# Designing a nanobody against UPF0235 protein A2V59_02205

The target is UPF0235 protein A2V59_02205, from the Terrabacteria group.

Target sequence: MSSPSSNPPVGATVVVRVTARSAHDRVEGWREGYLVVRTTAPPLEGRANEAVRRLIARAVGVAPSRVQVIRGERAREKTVRVSALLRDDLLRRLRHPDYG

Starting nanobody, numbered sequentially rather than by an antibody scheme: QVQLQESGGGLVQPGGSLRLSCAASGSMLDLFFIGWYRQVPGKERELVATITFFSDTNFADSARGRFTISRGNAKNTVYLQMNNLKPEDTAVYYCWSRDVFTVQGQTWGQGTQVTVSS

In silico complex, binder last:
């Protein structure tokens, strides 16, 4: 019997700190314990979450469907999961997060 | 569980130097951020310097140019070299670390006293 759901989900997480209502959408880098992300989106009705998801997908080089905000949907600190990556691979892809 | 042990504090004259050490247990990924905060009694802890897993550094304005931060060869030890010390640098210095995988992923050491006095 194959039970892929009985194993921990494949993927890795990172905690980001979000600054909404910024002049640009950008992954700024690693500061003060977080990956800092800026977005033009307001912190309303999941718009910041969607902007973060798309920014992380672009920075990591994966389709947006592989990226999910799994905790902190209403908080400045959000936990973002990227499916089908190991933690080390996720961090290497975010090492120099110059967004593009 | 990450554990942090500081050493190297003490009494020094203005203009002098000290080197703080922090020995950390844990995997390198669990120590993604590691560095130093300091606290003067009655005030909140404030950032002094951090270094990431990738060796990127960040410094408070008060430390920039006078302090350097580095990892040891095994990457589980972090050093803060403090030069040209001033009385305003007197504080308890805490080693601090954070993983980047959970919101509650930070750990503090016990602290080491640095006193800059003539």
């Amino acid at each position: 019997m194959s039970s892929p759901s009985s194993n921990p989900p494949v993927g890795a997480t990172v905690v980001v700190r979000v600054t909404a209502r910024s002049a640009h959408d950008r992954v700024e880098g690693w500061r003060e314990g977080y990956l800092v992300v800026r977005t033009t989106a307001p912190p309303l009705e999941g718009r910041a979450n969607e902007a973060v998801r798309r920014l992380i997908a672009r920075a990591v080089g994966v389709a947006p469907s592989r990226v999910q905000v799994i905790r902190g949907e209403r908080a400045r600190e959000k936990t973002v999961r990227v499916s089908a990556l190991l933690r080390d691979d996720l961090l290497r892809r975010l090492r120099h997060p110059d967004y593009g | 569980q990450v554990q942090l042990q500081e050493s190297g504090g003490g009494l020094v004259q203005p203009g002098g130097s000290l080197r703080l050490s922090c020995a950390a247990s844990g995997s390198m990924l669990d120590l993604f951020f590691i560095g130093w905060y300091r606290q003067v009694p009655g005030k909140e802890r404030e950032l002094v310097a951090t270094i990431t897993f990738f060796s990127d550094t960040n410094f408070a304005d008060s430390a920039r140019g006078r302090f350097t931060i580095s990892r040891g060869n095994a990457k589980n030890t972090v050093y803060l070299q403090m030069n040209n010390l001033k009385p305003e640098d007197t504080a308890v210095y805490y080693c601090w670390s954070r993983d980047v995988f959970t919101v509650q992923g930070q750990t503090w050491g016990q602290g080491t006293q640095v006193t800059v006095s003539s």

All structures and binding outcomes here are computed from models of the complex, not measured.

## The binding loops and target Trp30 and Val15

What happens when the starting nanobody takes the mutations Phe32Ser, Phe53Tyr and Val103Pro?

The modelled interaction gets much weaker. Originally, binder Phe32 rests against target Trp30 and Leu91, binder Val103 meets target Val15, and binder Phe53 has no stable partner. The variant cannot be placed reliably, so its contacts offer no explanation.

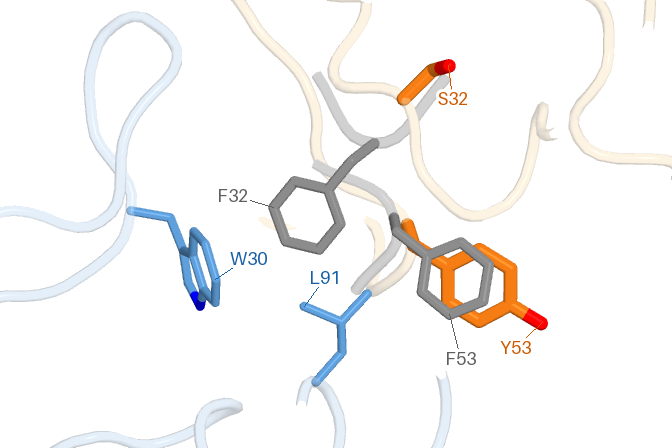
Phe53Tyr and Phe32Ser overlaid on the parent pose near target Trp30 and Leu91, with old side chains gray, new ones orange and target residues blue. Each close-up shows one of several predicted models, with close polar atoms joined by dashes; the text counts only contacts that most of the models share.

How does Val103Pro fare alongside Thr102Val?

This variant ranks lower, and the starting nanobody remains the parent sequence. Both original residues touch target Val15, the threonine only lightly. No dependable pose emerges to show which mutation is responsible.

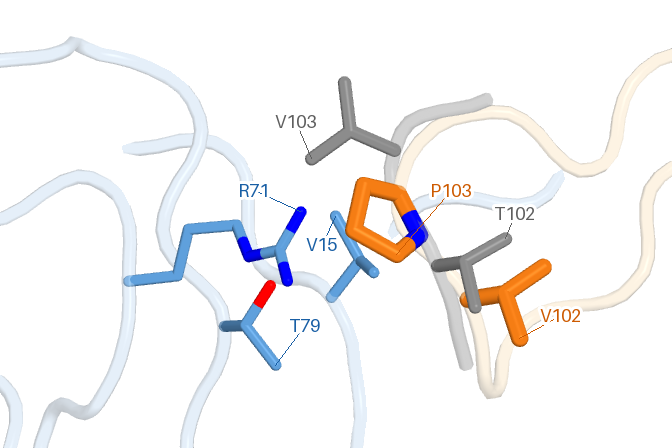
Val103Pro and Thr102Val beside target Val15, Arg71 and Thr79.

What about combining Phe32Ser, Asp99Asn and Thr102Val?

The predicted gain is large, and this becomes the parent sequence. Binder Ser32 gives up the ring's contacts with target Trp30 and Leu91, Asn99 loses a faint touch on target Gly33, and Val102 still grazes target Val15. Binder Phe33 and Trp96 also shed some packing.

In exchange, binder Leu29 settles against target Arg87 and Asp88, and framework Tyr37 hydrogen-bonds to target Glu32. Removing a bulky ring and a charge may let the loops seat differently, but no single mutation can take the credit.

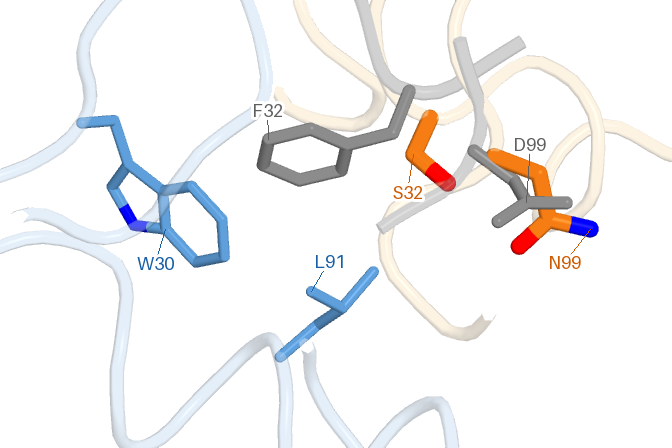
Phe32Ser and Asp99Asn, with target Trp30 and Leu91.

Do Thr52Ser and Val100Pro make a difference?

The variant ranks about level, and the parent sequence stays. Binder position 52 has no lasting contact either way. Pro100 keeps the backbone hydrogen bond with target Val15 and the packing against target Trp30 and Leu91, though not Gly33. Binder Leu29 disengages and Asp30 loses its salt bridge to target Arg87, perhaps offset by new packing from binder Met28, Leu31 and Val103.

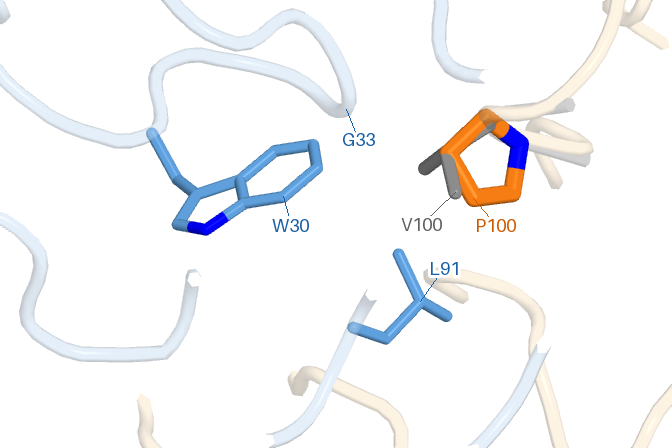
Val100Pro among target Trp30, Gly33 and Leu91.

What follows from Ile34Met, Ser55Gly and Val102Thr?

The calculation strongly disfavors them. Binder positions 34 and 55 stay out of steady contact, while position 102 still brushes target Val15. Binder Val103 gains packing there, and Leu29 leaves target Arg87 and Asp88. The previous variant tolerated those same shifts, so they do not explain the loss.

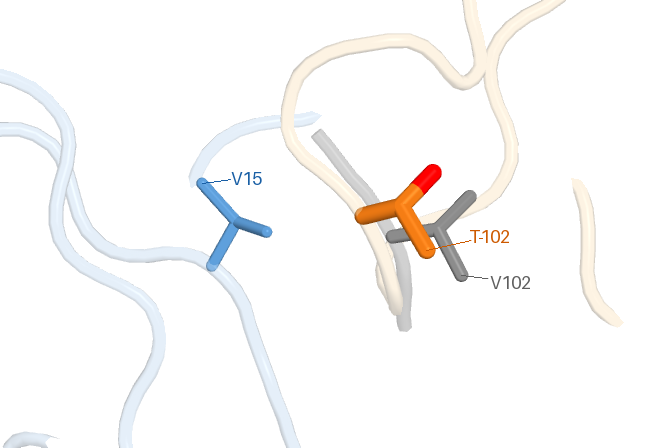
Val102Thr next to target Val15.

## The surface around target Gly33, Arg87 and Leu91

How does the model respond to Phe33Tyr with Phe101Arg?

It predicts a large loss. In the parent sequence, Phe33 lies against target Trp30 and Gly33. Binder Phe101 lies against target Arg87 and Leu91 and makes a backbone hydrogen bond to target Thr13. The new pose is uncertain, but arginine plausibly suits neither a positive neighbour nor a nonpolar one.

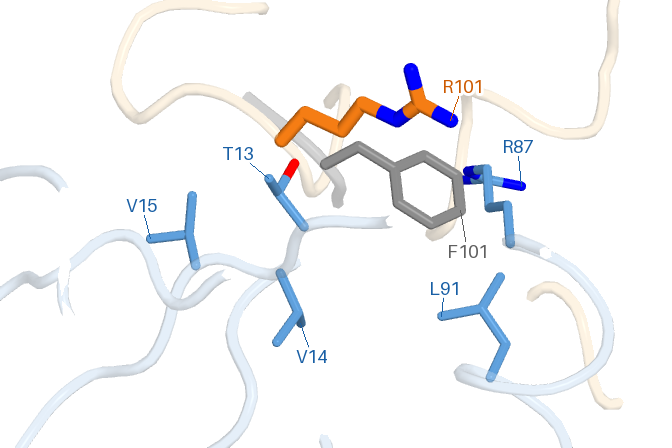
Phe101Arg near target Thr13, Arg87 and Leu91.

What if the mutations are Phe33Met and Phe54Leu?

By the model, the nanobody is far less likely to bind, and it finds no trustworthy pose. Binder Phe54 ordinarily covers target Leu91, Arg92 and Arg95, with a backbone hydrogen bond to the last. Both replacements remain hydrophobic, suggesting that a broad, flat ring matters in at least one place.

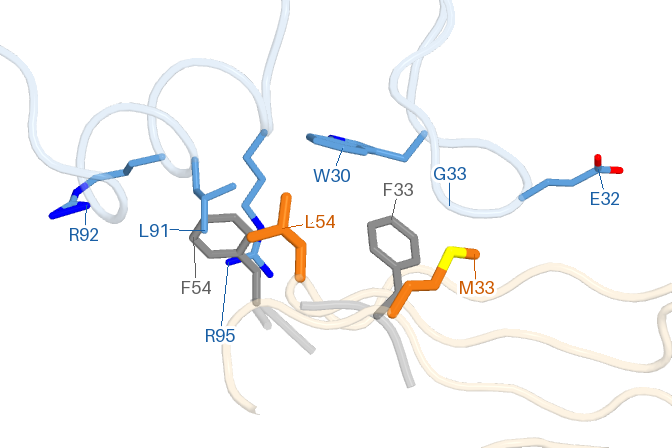
Phe54Leu and Phe33Met, with target Trp30, Gly33, Leu91, Arg92 and Arg95.

Where does Val100Pro rank when paired with Gln106Glu?

It ranks lower than the parent sequence. Binder Pro100 retains target Val15 and Trp30 but loses Gly33 and Leu91. As with the earlier Pro100 variant, binder Leu29 and Asp30 lose contacts while Leu31 and Val103 gain them. Position 106 makes no steady contact, so any effect of its new charge is presumably indirect.

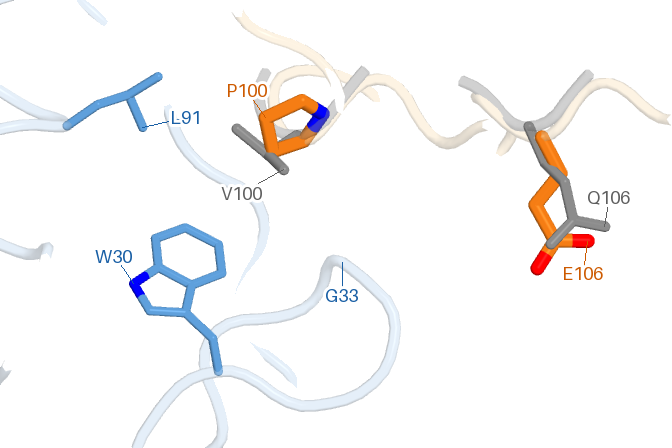
Val100Pro and Gln106Glu, with target Trp30, Gly33 and Leu91.

What comes of Phe33Lys plus Phe101Trp?

The modelled interaction weakens sharply, leaving no reliable arrangement. Lysine brings a charge to where a ring met target Trp30, and tryptophan may be too large for the space by target Arg87 and Leu91. Either could be responsible.

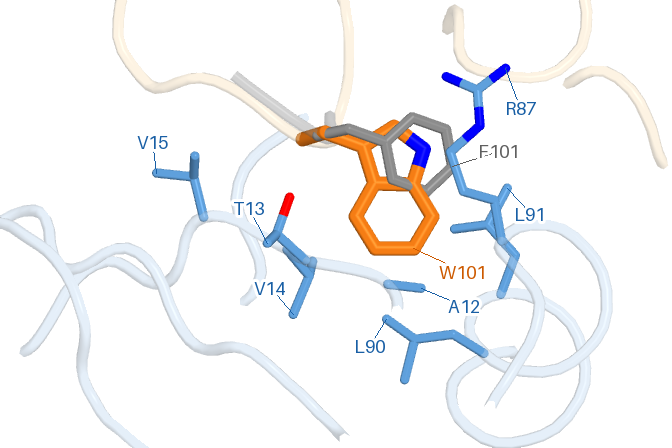
Phe101Trp overlaid on the parent pose near target Thr13, Val14, Arg87 and Leu91.

And Asn99Asp together with Phe101Leu?

This pair is heavily disfavored by the calculation, and its pose is unresolved. Leucine may not reproduce the ring's fit against target Arg87 and Leu91. Binder Asn99 has no stable partner, but restoring a negative charge there could also matter.

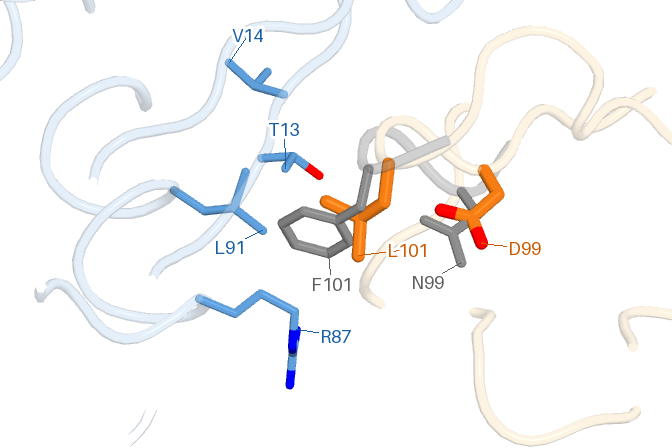
Phe101Leu and Asn99Asp, with target Thr13, Val14, Arg87 and Leu91.

## The loops flanking target Arg87

What do Leu31Phe, Asn99Asp and Val103Ala do together?

They bring a large predicted loss. Binder Phe31 reaches target Leu91, which the leucine did not, and Ala103 keeps only faint contacts with target Val15 and Thr79. Meanwhile, binder Leu29 loses its packing and Asp30 its salt bridge. An added hydrophobic contact need not improve the whole interface.

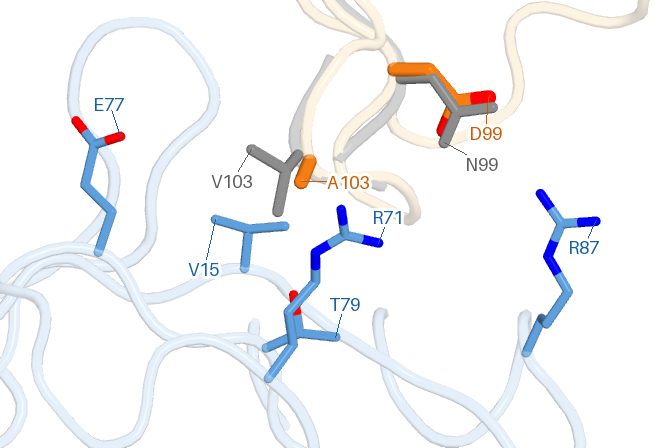
Val103Ala and Asn99Asp, with target Val15, Arg71, Thr79 and Arg87.

How does Phe53Tyr with Phe101Pro compare?

It ranks far lower, without a credible pose. Binder Phe53 only skims target Leu91, whereas Phe101 makes both ring and backbone contacts. Proline removes that ring and the backbone NH, possibly disrupting the bond to target Thr13, although the tyrosine may contribute too.

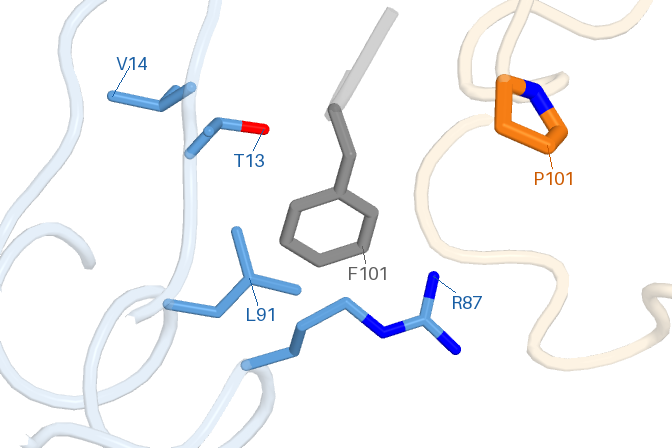
Phe101Pro overlaid on the parent pose beside target Thr13, Val14, Arg87 and Leu91.

What is the effect of Phe54Asn and Phe101Asp?

Binding becomes much less likely, by the model. Both rings that lay against target Leu91 give way to small polar groups, probably poor partners for leucine. Aspartate could in principle pair with target Arg87, but no reliable structure supports that.

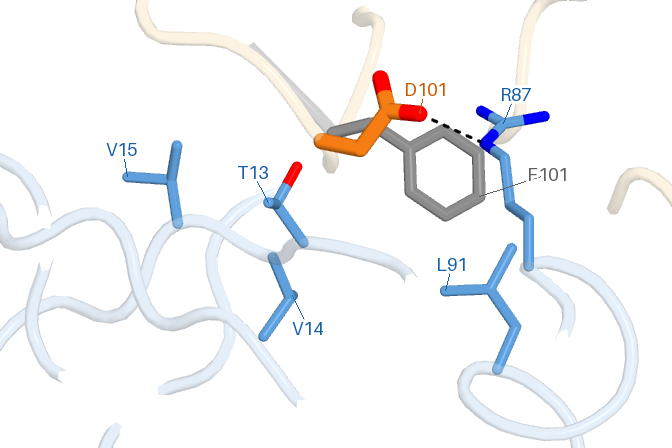
Phe101Asp near target Thr13, Arg87 and Leu91.

How do Leu29Phe, Asn99Asp and Val102Thr turn out?

The modelled interaction is much weaker. Binder Phe29 fails to keep leucine's contacts with target Arg87 and Asp88, and the neighbouring salt bridge disappears, though binder Val103 gains packing against target Val15. The two reversions leave their own contacts unchanged, but their share of the loss cannot be separated out.

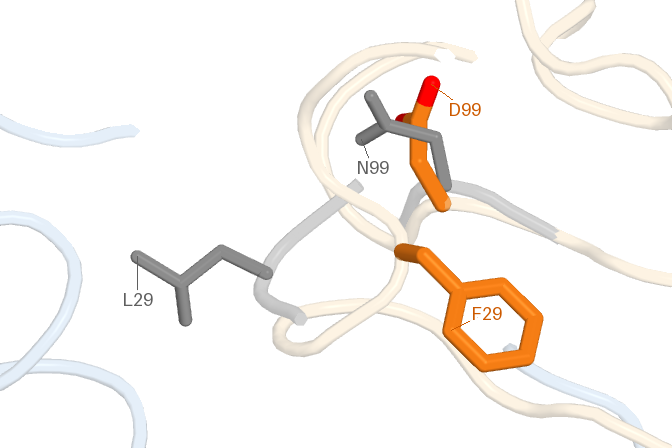
Leu29Phe and Asn99Asp, with the parent binder overlaid on the variant's pose.

What results from Asp30Leu, Arg98Ser and Phe101Ala?

The predicted loss is large, and the binder's placement is uncertain. These mutations remove the charge that pairs with target Arg87, the arginine that contacts target Gly33 and hydrogen-bonds to Tyr34, and a ring beside target Leu91. Any of these removals could be costly.

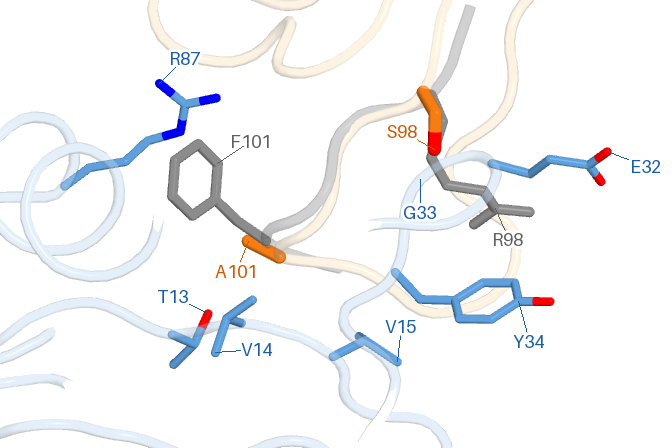
Phe101Ala and Arg98Ser, with target Thr13, Gly33, Tyr34 and Arg87.

## CDR3 and the target's strands

What happens with Ser55Gly and Val103Pro?

The modelled interaction gets stronger, and the variant becomes the parent sequence. Binder Val103 only brushed target Val15, Tyr34, Arg71, Glu77 and Thr79, whereas Pro103 sits against target Arg71. Binder position 55 still has no steady contact.

Proline may stiffen the loop against arginine's long side chain, and glycine may ease a turn. Each also appears in variants that rank lower, so any benefit seems to depend on the surrounding sequence.

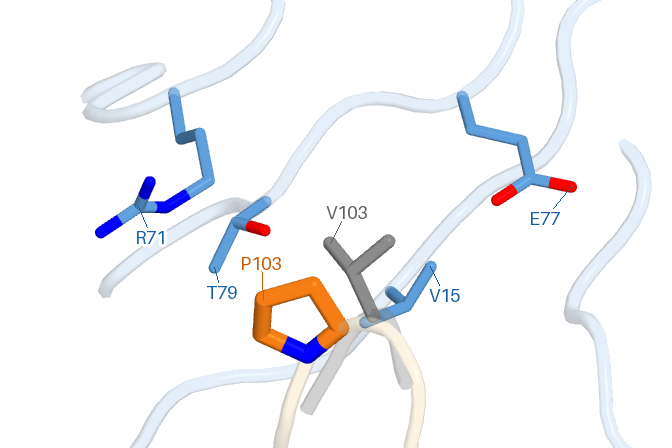
Val103Pro among target Val15, Arg71, Glu77 and Thr79.

How are Leu29Tyr and Phe101Tyr judged?

They are strongly disfavored by the calculation. Binder Tyr29 keeps target Asp88 but loses Arg87, and binder Phe53 loses its packing against target Leu91. Tyr101 preserves the phenylalanine's contacts. Its hydroxyl may be awkward to bury, but the contacts hardly explain so large a drop.

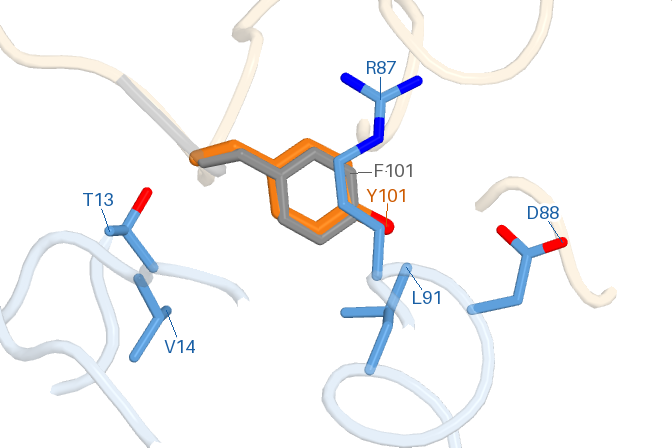
Phe101Tyr beside target Thr13, Arg87, Asp88 and Leu91.

## The whole interface

The best design carries Phe32Ser, Ser55Gly, Asp99Asn, Thr102Val and Val103Pro. It ranks far higher than the start, with a confidently predicted interface.

Its sequence: QVQLQESGGGLVQPGGSLRLSCAASGSMLDLSFIGWYRQVPGKERELVATITFFGDTNFADSARGRFTISRGNAKNTVYLQMNNLKPEDTAVYYCWSRNVFVPQGQTWGQGTQVTVSS

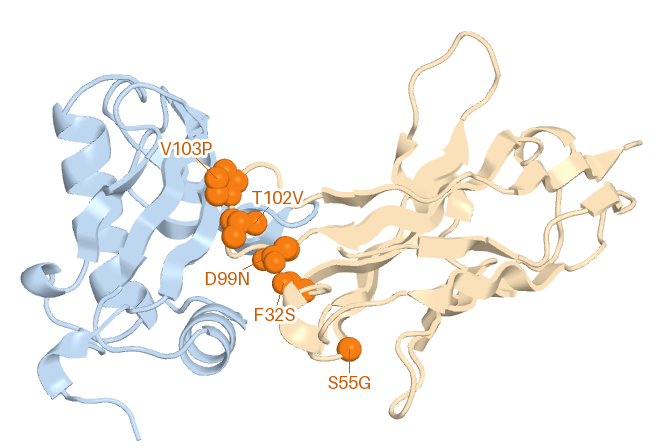
The final complex, with the target pale blue, the binder pale orange and side chains that differ from the start as orange spheres.

The predictions favor phenylalanine at binder positions 33, 54 and 101, covering target Trp30, Leu91 and nearby arginines. Every variant replacing one ranks far lower, although none is a single mutation. Binder Val100 and Phe101 also anchor CDR3 through backbone hydrogen bonds to target Val15 and Thr13.

Around this core, the favored design meets target arginines with aliphatic or acidic side chains: Leu29 and Asp30 at target Arg87, Asp56 at target Arg95, and Pro103 at target Arg71. Binder Tyr37 and Trp96 engage target Glu32, while binder Arg98 lies along target Gly33 and Tyr34.

The calculation prefers binder Ser32, Asn99 and Val102 as a set, with Gly55 and Pro103 added as a pair. It argues against replacing the core phenylalanines, even with other aromatics, and against the combinations that put an aromatic at binder position 29 or restore Asp99.